# Mutation problems for a minibinder against a Tdi1-domain protein

The target is the T6SS immunity protein Tdi1 domain-containing protein from Streptomyces wuyuanensis.

Target sequence: MSLDVLVRRFPETGAVETGEGDHYLPPALAPLFGQMAGRTLAGGFLRFHTPASAHESYALCARLIGGLEGRCFPFAFDWNGRELLLDIRDPEARPRYVIMVDPEEGEHYTTDLGLDDFFVAVADEDEDALAFAYFDEWRKADPGAGPVGFDQVVGYKVPPSLGGADDVANLELTGRQVYAEMCAQIALQLRES

Starting binder, the first template: MDNINLTKKQFEDLLAALKKLNSMLEKMGDSPEDKKAREIVEKIYSQKLSIYIANKDEFAKQE

Nobody has measured binding here; every structure and every effect below is computed by a structure prediction model.

## The N-terminal loop and helix 1

In which direction does I4V push binding?

Result: Nowhere, by prediction; it stays put, and the template is unchanged. Residue 4 lies in the binder's N-terminal loop, and neither isoleucine nor valine holds a steady contact with the target. Trading one small nonpolar side chain for a slightly shorter one probably matters little where nothing is being touched.

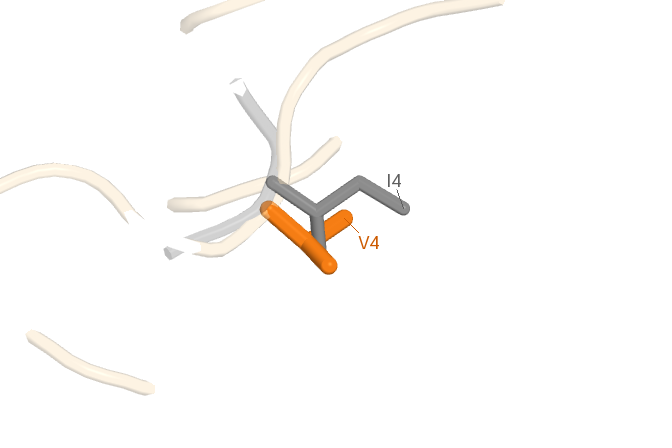
Close-up of I4V, with the old side chain in gray and the new one in orange; no target residue, which would be blue, is close enough to be drawn. In every panel, a dashed line is a polar contact in that particular model; the discussion ignores those that don't recur across predictions.

For the K9M + L21F + V41R mutant, indicate the direction of any change in binding to the target.

Result: Sharply downward; binding is predicted to deteriorate, and the template stays. In the template, K9 on helix 1 hydrogen-bonds to the target's Q177, L21 on the same helix sits against the target's M182, and V41 on helix 2 lightly brushes its L162. With all three mutations the model finds no reliable placement, so the new contacts are unknown. Arginine's charge beside nonpolar L162 is a plausible problem, but the three mutations share the blame.

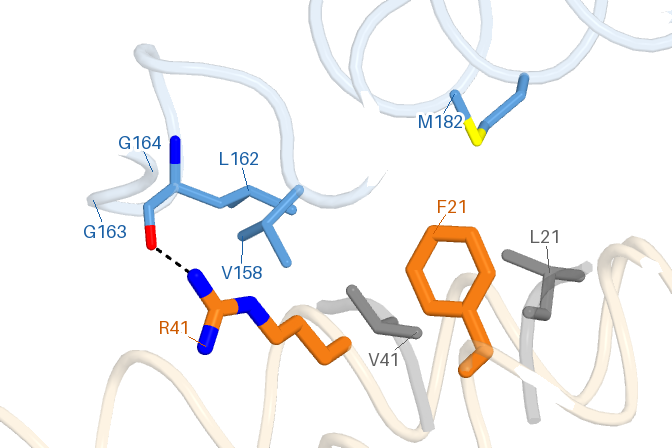
Close-up of V41R and L21F, with target residues V158, L162, G163, G164 and M182.

Would you please tell me where the D13I mutant stands relative to the template in terms of binding the target?

Result: Behind it, by a plain margin in the predictions, so the template is kept. D13, on helix 1, rests on the target's V178. I13 touches both V178 and Q177, so the local contact actually grows. Elsewhere, K9 loses its hydrogen bond to Q177 and K20 its contact with Y179, while K36 gains a hydrogen bond to S193. Perhaps the added nonpolar contact does not repay what the neighboring lysines give up.

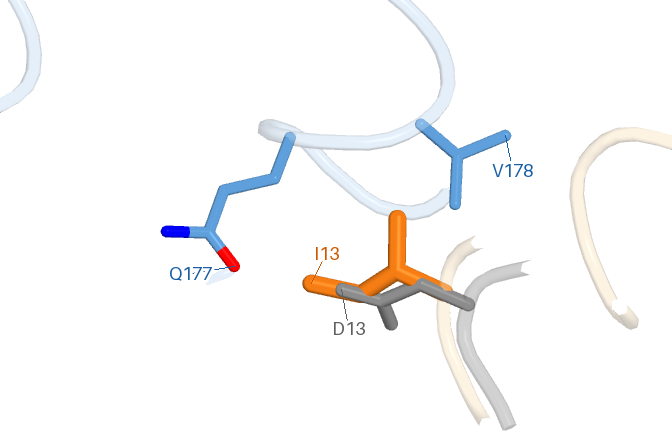
Close-up of D13I, with target residues Q177 and V178.

If you tried K20I + L21K + A37L in the binder, what outcome for binding would you anticipate?

Result: A large predicted decline; the template remains. On helix 1, K20 forms a salt bridge with the target's E172, hydrogen-bonds to the backbone of Y156 and lies along Y179 and M182. I20 keeps none of this. K21 takes over the salt bridge with E172, hydrogen-bonds to the backbone of K157 and still touches M182, while on helix 2 L37 keeps A37's contact with L162. The binder also shifts, and M24 loses P159 and M182. Isoleucine has no charge to offer E172, which may hurt, but the mutations are not separated.

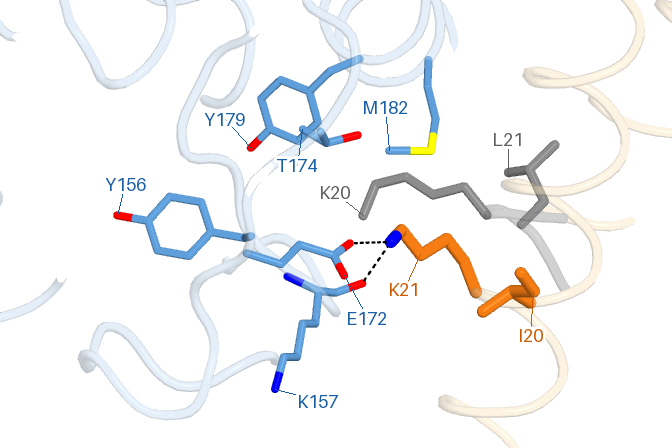
Close-up of L21K and K20I, with target residues Y156, K157, E172, T174, Y179 and M182.

## Helix 2 and the turns beside it

In which direction does A37S push binding?

Result: Nowhere in particular; the prediction is about level, and the template stands. On helix 2, both alanine and serine rest against the target's L162. The two side chains are similar in size, which probably explains why the added hydroxyl makes so little difference.

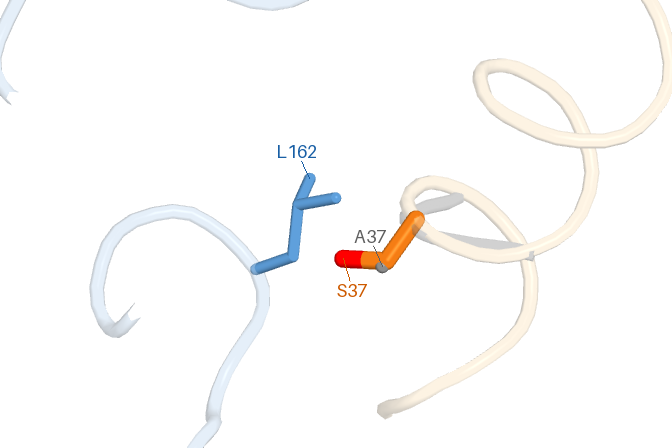
Close-up of A37S, with target residue L162.

For the N3G + D13E + E33R mutant, indicate the direction of any change in binding to the target.

Result: Upward; binding is predicted to improve plainly, and this mutant becomes the template. Residue 3, in the N-terminal loop, has no steady contact before or after. E13 touches V178 more lightly than D13 did. On helix 2, R33 gains only a faint touch on the target's P160, S161 and G163. The whole binder shifts: Q10 and L14 now reach V178, and L14 also meets M182, while K9 loses its hydrogen bond to Q177 and K20 its hydrogen bond to the backbone of Y156. The new nonpolar contacts of L14 may help, but no single mutation can claim the gain.

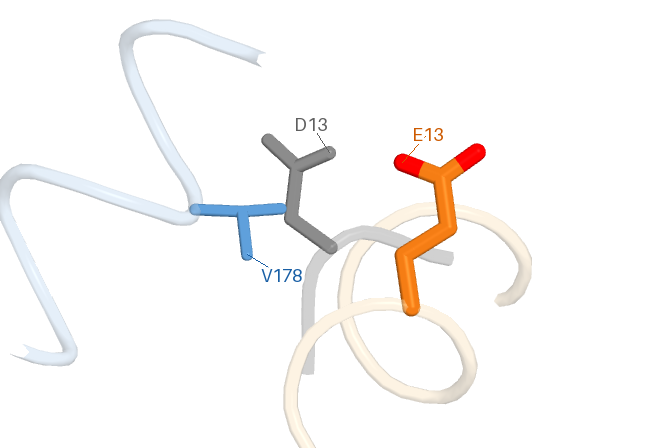
Close-up of D13E, with the old binder laid onto the new pose and target residue V178.

## Where both helices face the target

Would you please tell me where the L25N + I40N + V41I mutant stands relative to the template in terms of binding the target?

Result: Far behind, according to the model, so the template holds. L25 on helix 1 covers the target's L162, and I40 on helix 2 sits on Q189 and L190; V41, beside it, only grazes L162. No trustworthy arrangement emerges for the mutant. Two asparagines replace nonpolar side chains with polar ones, a likely cost at these contacts, though V41I came along too.

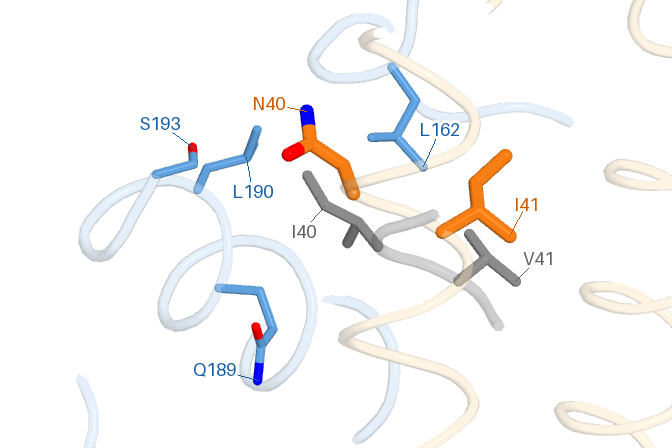
Close-up of I40N and V41I, with the variant laid onto the earlier design's pose and target residues L162, Q189, L190 and S193.

If you tried L18R + L25I + Q47N in the binder, what outcome for binding would you anticipate?

Result: A steep decline, as modelled; the template is retained. L18 and L25, both on helix 1, cover the target's M182 and L162 respectively, and Q47 on helix 2 lightly meets Q189. The mutant's placement is too uncertain to read contacts from. Putting arginine's charge where leucine met nonpolar M182 is the most drastic of the three changes and a reasonable suspect, not a proven one.

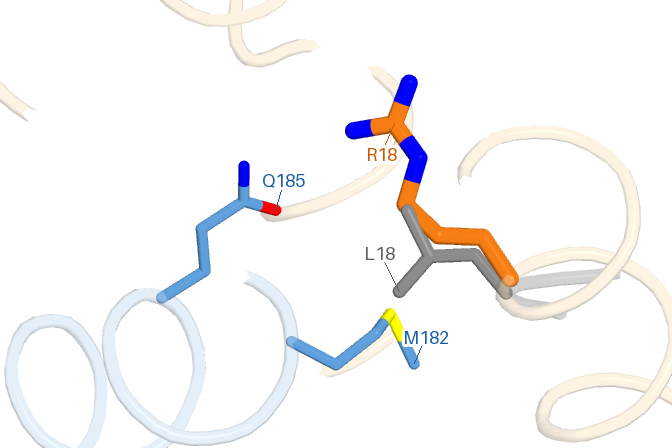
Close-up of L18R, with target residues M182 and Q185.

In which direction does N5F + E13R + L21Y push binding?

Result: Strongly downward in the predictions, and the template does not change. F5, in the N-terminal loop, finds no steady partner, just like N5. R13 on helix 1 touches V178 as lightly as E13 did. L21 sits on the target's V158 and P159; Y21 instead meets K157, P159, M182 and I186. K43 even gains a hydrogen bond to Q189 and a salt bridge with E192. These contacts do not explain the fall.

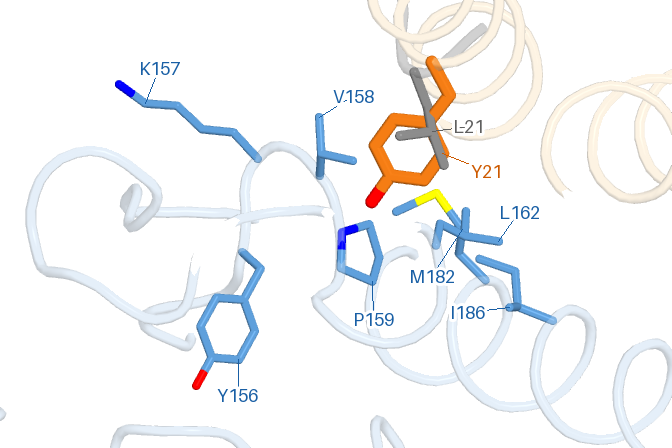
Close-up of L21Y, with target residues Y156, K157, V158, P159, L162, M182 and I186.

For the L14V + I44Y + K48R mutant, indicate the direction of any change in binding to the target.

Result: Downward by a wide margin; binding is predicted to deteriorate, and the template survives. L14 on helix 1 covers V178 and M182. On helix 2, I44 nestles against the target's Q185, I186 and Q189, and K48 pairs its charge with E181 while lying on Q185. The model cannot place the mutant with confidence. Tyrosine is much bulkier than isoleucine and may not fit at 44, but the other two mutations cannot be cleared.

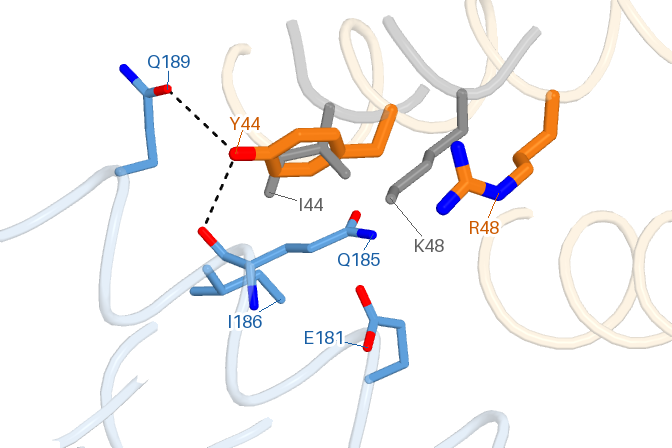
Close-up of I44Y and K48R, with target residues E181, Q185, I186 and Q189.

## Residue 27 and the helix 2 contacts

Would you please tell me where the K27A mutant stands relative to the template in terms of binding the target?

Result: Level with it, by prediction, so the template is unchanged. K27 is on helix 1 and has no steady target contact in this template; nor does A27. Removing a long charged side chain that touches nothing would be expected to cost little. K36 picks up a hydrogen bond to the target's S193, without any predicted benefit.

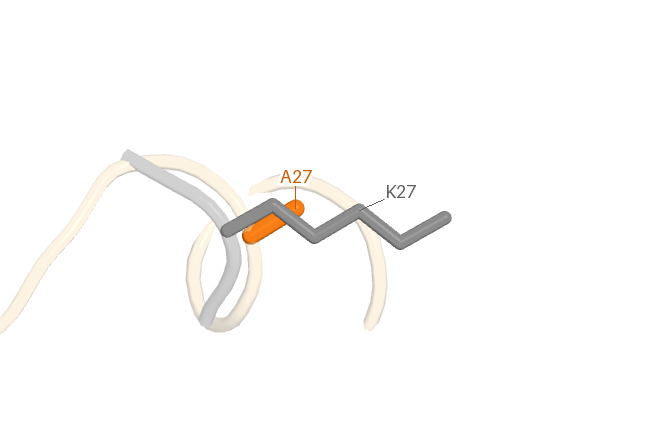
Close-up of K27A; no target residue is close enough to be drawn.

If you tried Q10Y + E13F + I44N in the binder, what outcome for binding would you anticipate?

Result: A severe decline, the model suggests; the template stays in place. Q10 and E13, on helix 1, both meet V178, E13 only lightly. I44, on helix 2, covers Q185, I186 and Q189. No dependable pose comes back. Asparagine is polar and would match the target's I186 poorly, a likely contributor, although two aromatic mutations on helix 1 arrive with it.

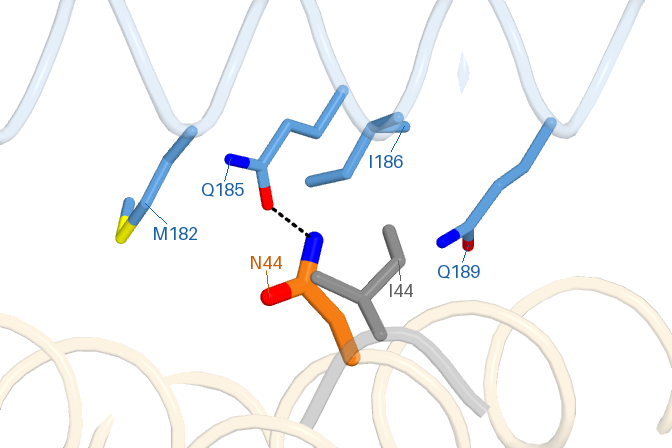
Close-up of I44N, with target residues M182, Q185, I186 and Q189.

In which direction does L21Q + K36F + I44T push binding?

Result: Down, and far, in the predictions; the template is kept. L21 on helix 1 rests on V158 and P159, while on helix 2 K36 touches S193 and I44 covers Q185, I186 and Q189. The mutant's position on the target is left unresolved. Glutamine and threonine both bring polarity to places where nonpolar side chains met the target, which may be the trouble; K36F cannot be ruled out.

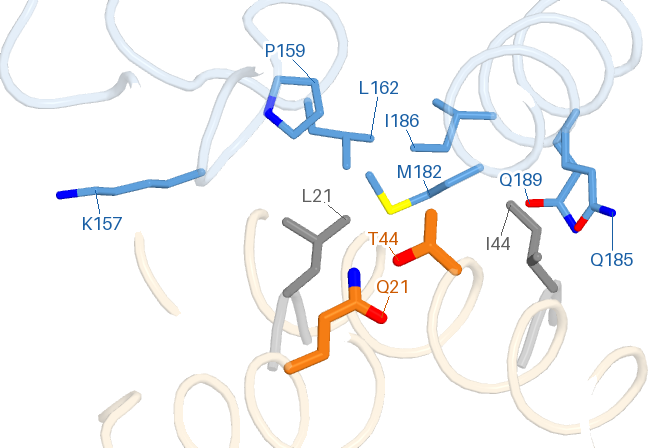
Close-up of L21Q and I44T, with target residues K157, P159, L162, M182, Q185, I186 and Q189.

## The end of helix 2 and the N-terminal loop

For the K48M mutant, indicate the direction of any change in binding to the target.

Result: Upward; binding is predicted to improve plainly, and K48M joins the template. On helix 2, K48 makes a salt bridge with the target's E181 and lies on Q185. M48 gives up the salt bridge but keeps Q185. At the other end of the chain, G3's backbone now hydrogen-bonds to R63, I4 rests on E181, and E13 sits more firmly on V178. Because this mutation is alone, the gain is its own; perhaps uncharged methionine suits the contact with Q185 and leaves E181 free to meet I4.

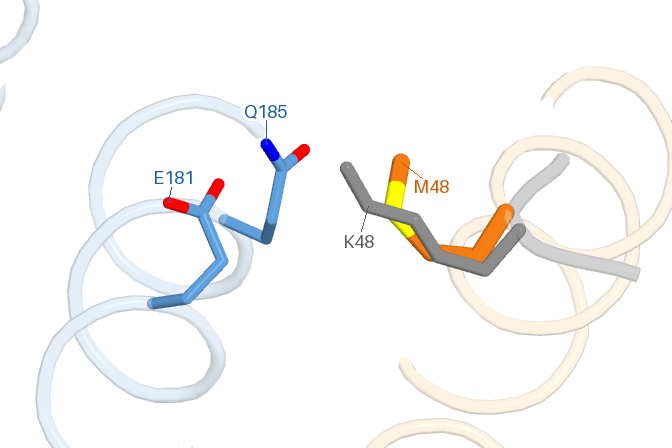
Close-up of K48M, with target residues E181 and Q185.

Would you please tell me where the G3D + L14G + K36L mutant stands relative to the template in terms of binding the target?

Result: Behind, by a plain predicted margin, so the template stands. In the loop, D3 still touches the target's R63, but the hydrogen bond from G3's backbone is gone. On helix 1, G14 barely reaches V178 and M182, which L14 covered. On helix 2, L36 rests more firmly on S193 than K36 did. E13 loses V178 and M48 loses Q185, while A17 gains M182. Glycine has no side chain to cover the target, a likely loss, but the mutations are not separated.

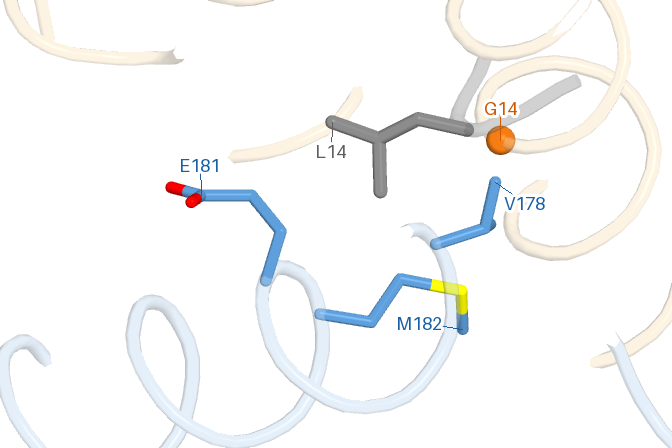
Close-up of L14G, with target residues V178, E181 and M182.

## The best design and what this target wants

The best predicted design is the K48M mutant, which carries N3G + D13E + E33R + K48M relative to the start: MDGINLTKKQFEELLAALKKLNSMLEKMGDSPRDKKAREIVEKIYSQMLSIYIANKDEFAKQE

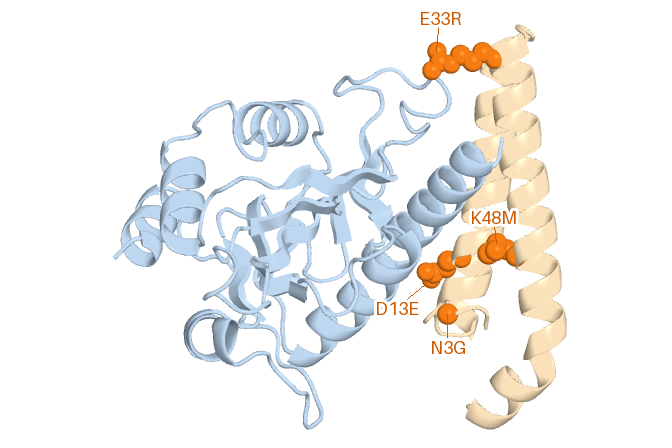
The whole final complex, with the target in pale blue, the binder in pale orange and the side chains that differ from the start as orange spheres.

The predictions favor a nonpolar face on both helices. On helix 1, L14, L18, L21, M24, L25 and M28 meet a target surface that includes V158, P159, L162, V178 and M182. On helix 2, I40 and I44 cover Q185, I186, Q189 and L190. Keep these side chains nonpolar and close to their present size: every mutant that altered 14, 18, 21, 25, 40 or 44 is predicted to do worse, though always in combination. M24 and M28 were never tested.

A few charged or polar contacts frame that face. K20 pairs with the target's E172, and K43 hydrogen-bonds to Q189; keeping both is prudent, though K43 was never mutated. At 13 an acidic residue looks safest: isoleucine alone is predicted to hurt, while arginine and phenylalanine appear only in mutants that fall far. At 48, methionine is favored over lysine, so a salt bridge is not automatically worth keeping. Glycine at 3 suits the final design, whose backbone there meets R63, but its own contribution is not isolated.

There is freedom at 37, where serine matches alanine, and at 27, where alanine matches lysine. I4V was neutral too, but only before I4 had a contact to lose. Above all, avoid placing charge or polarity where the helices' nonpolar side chains meet the target.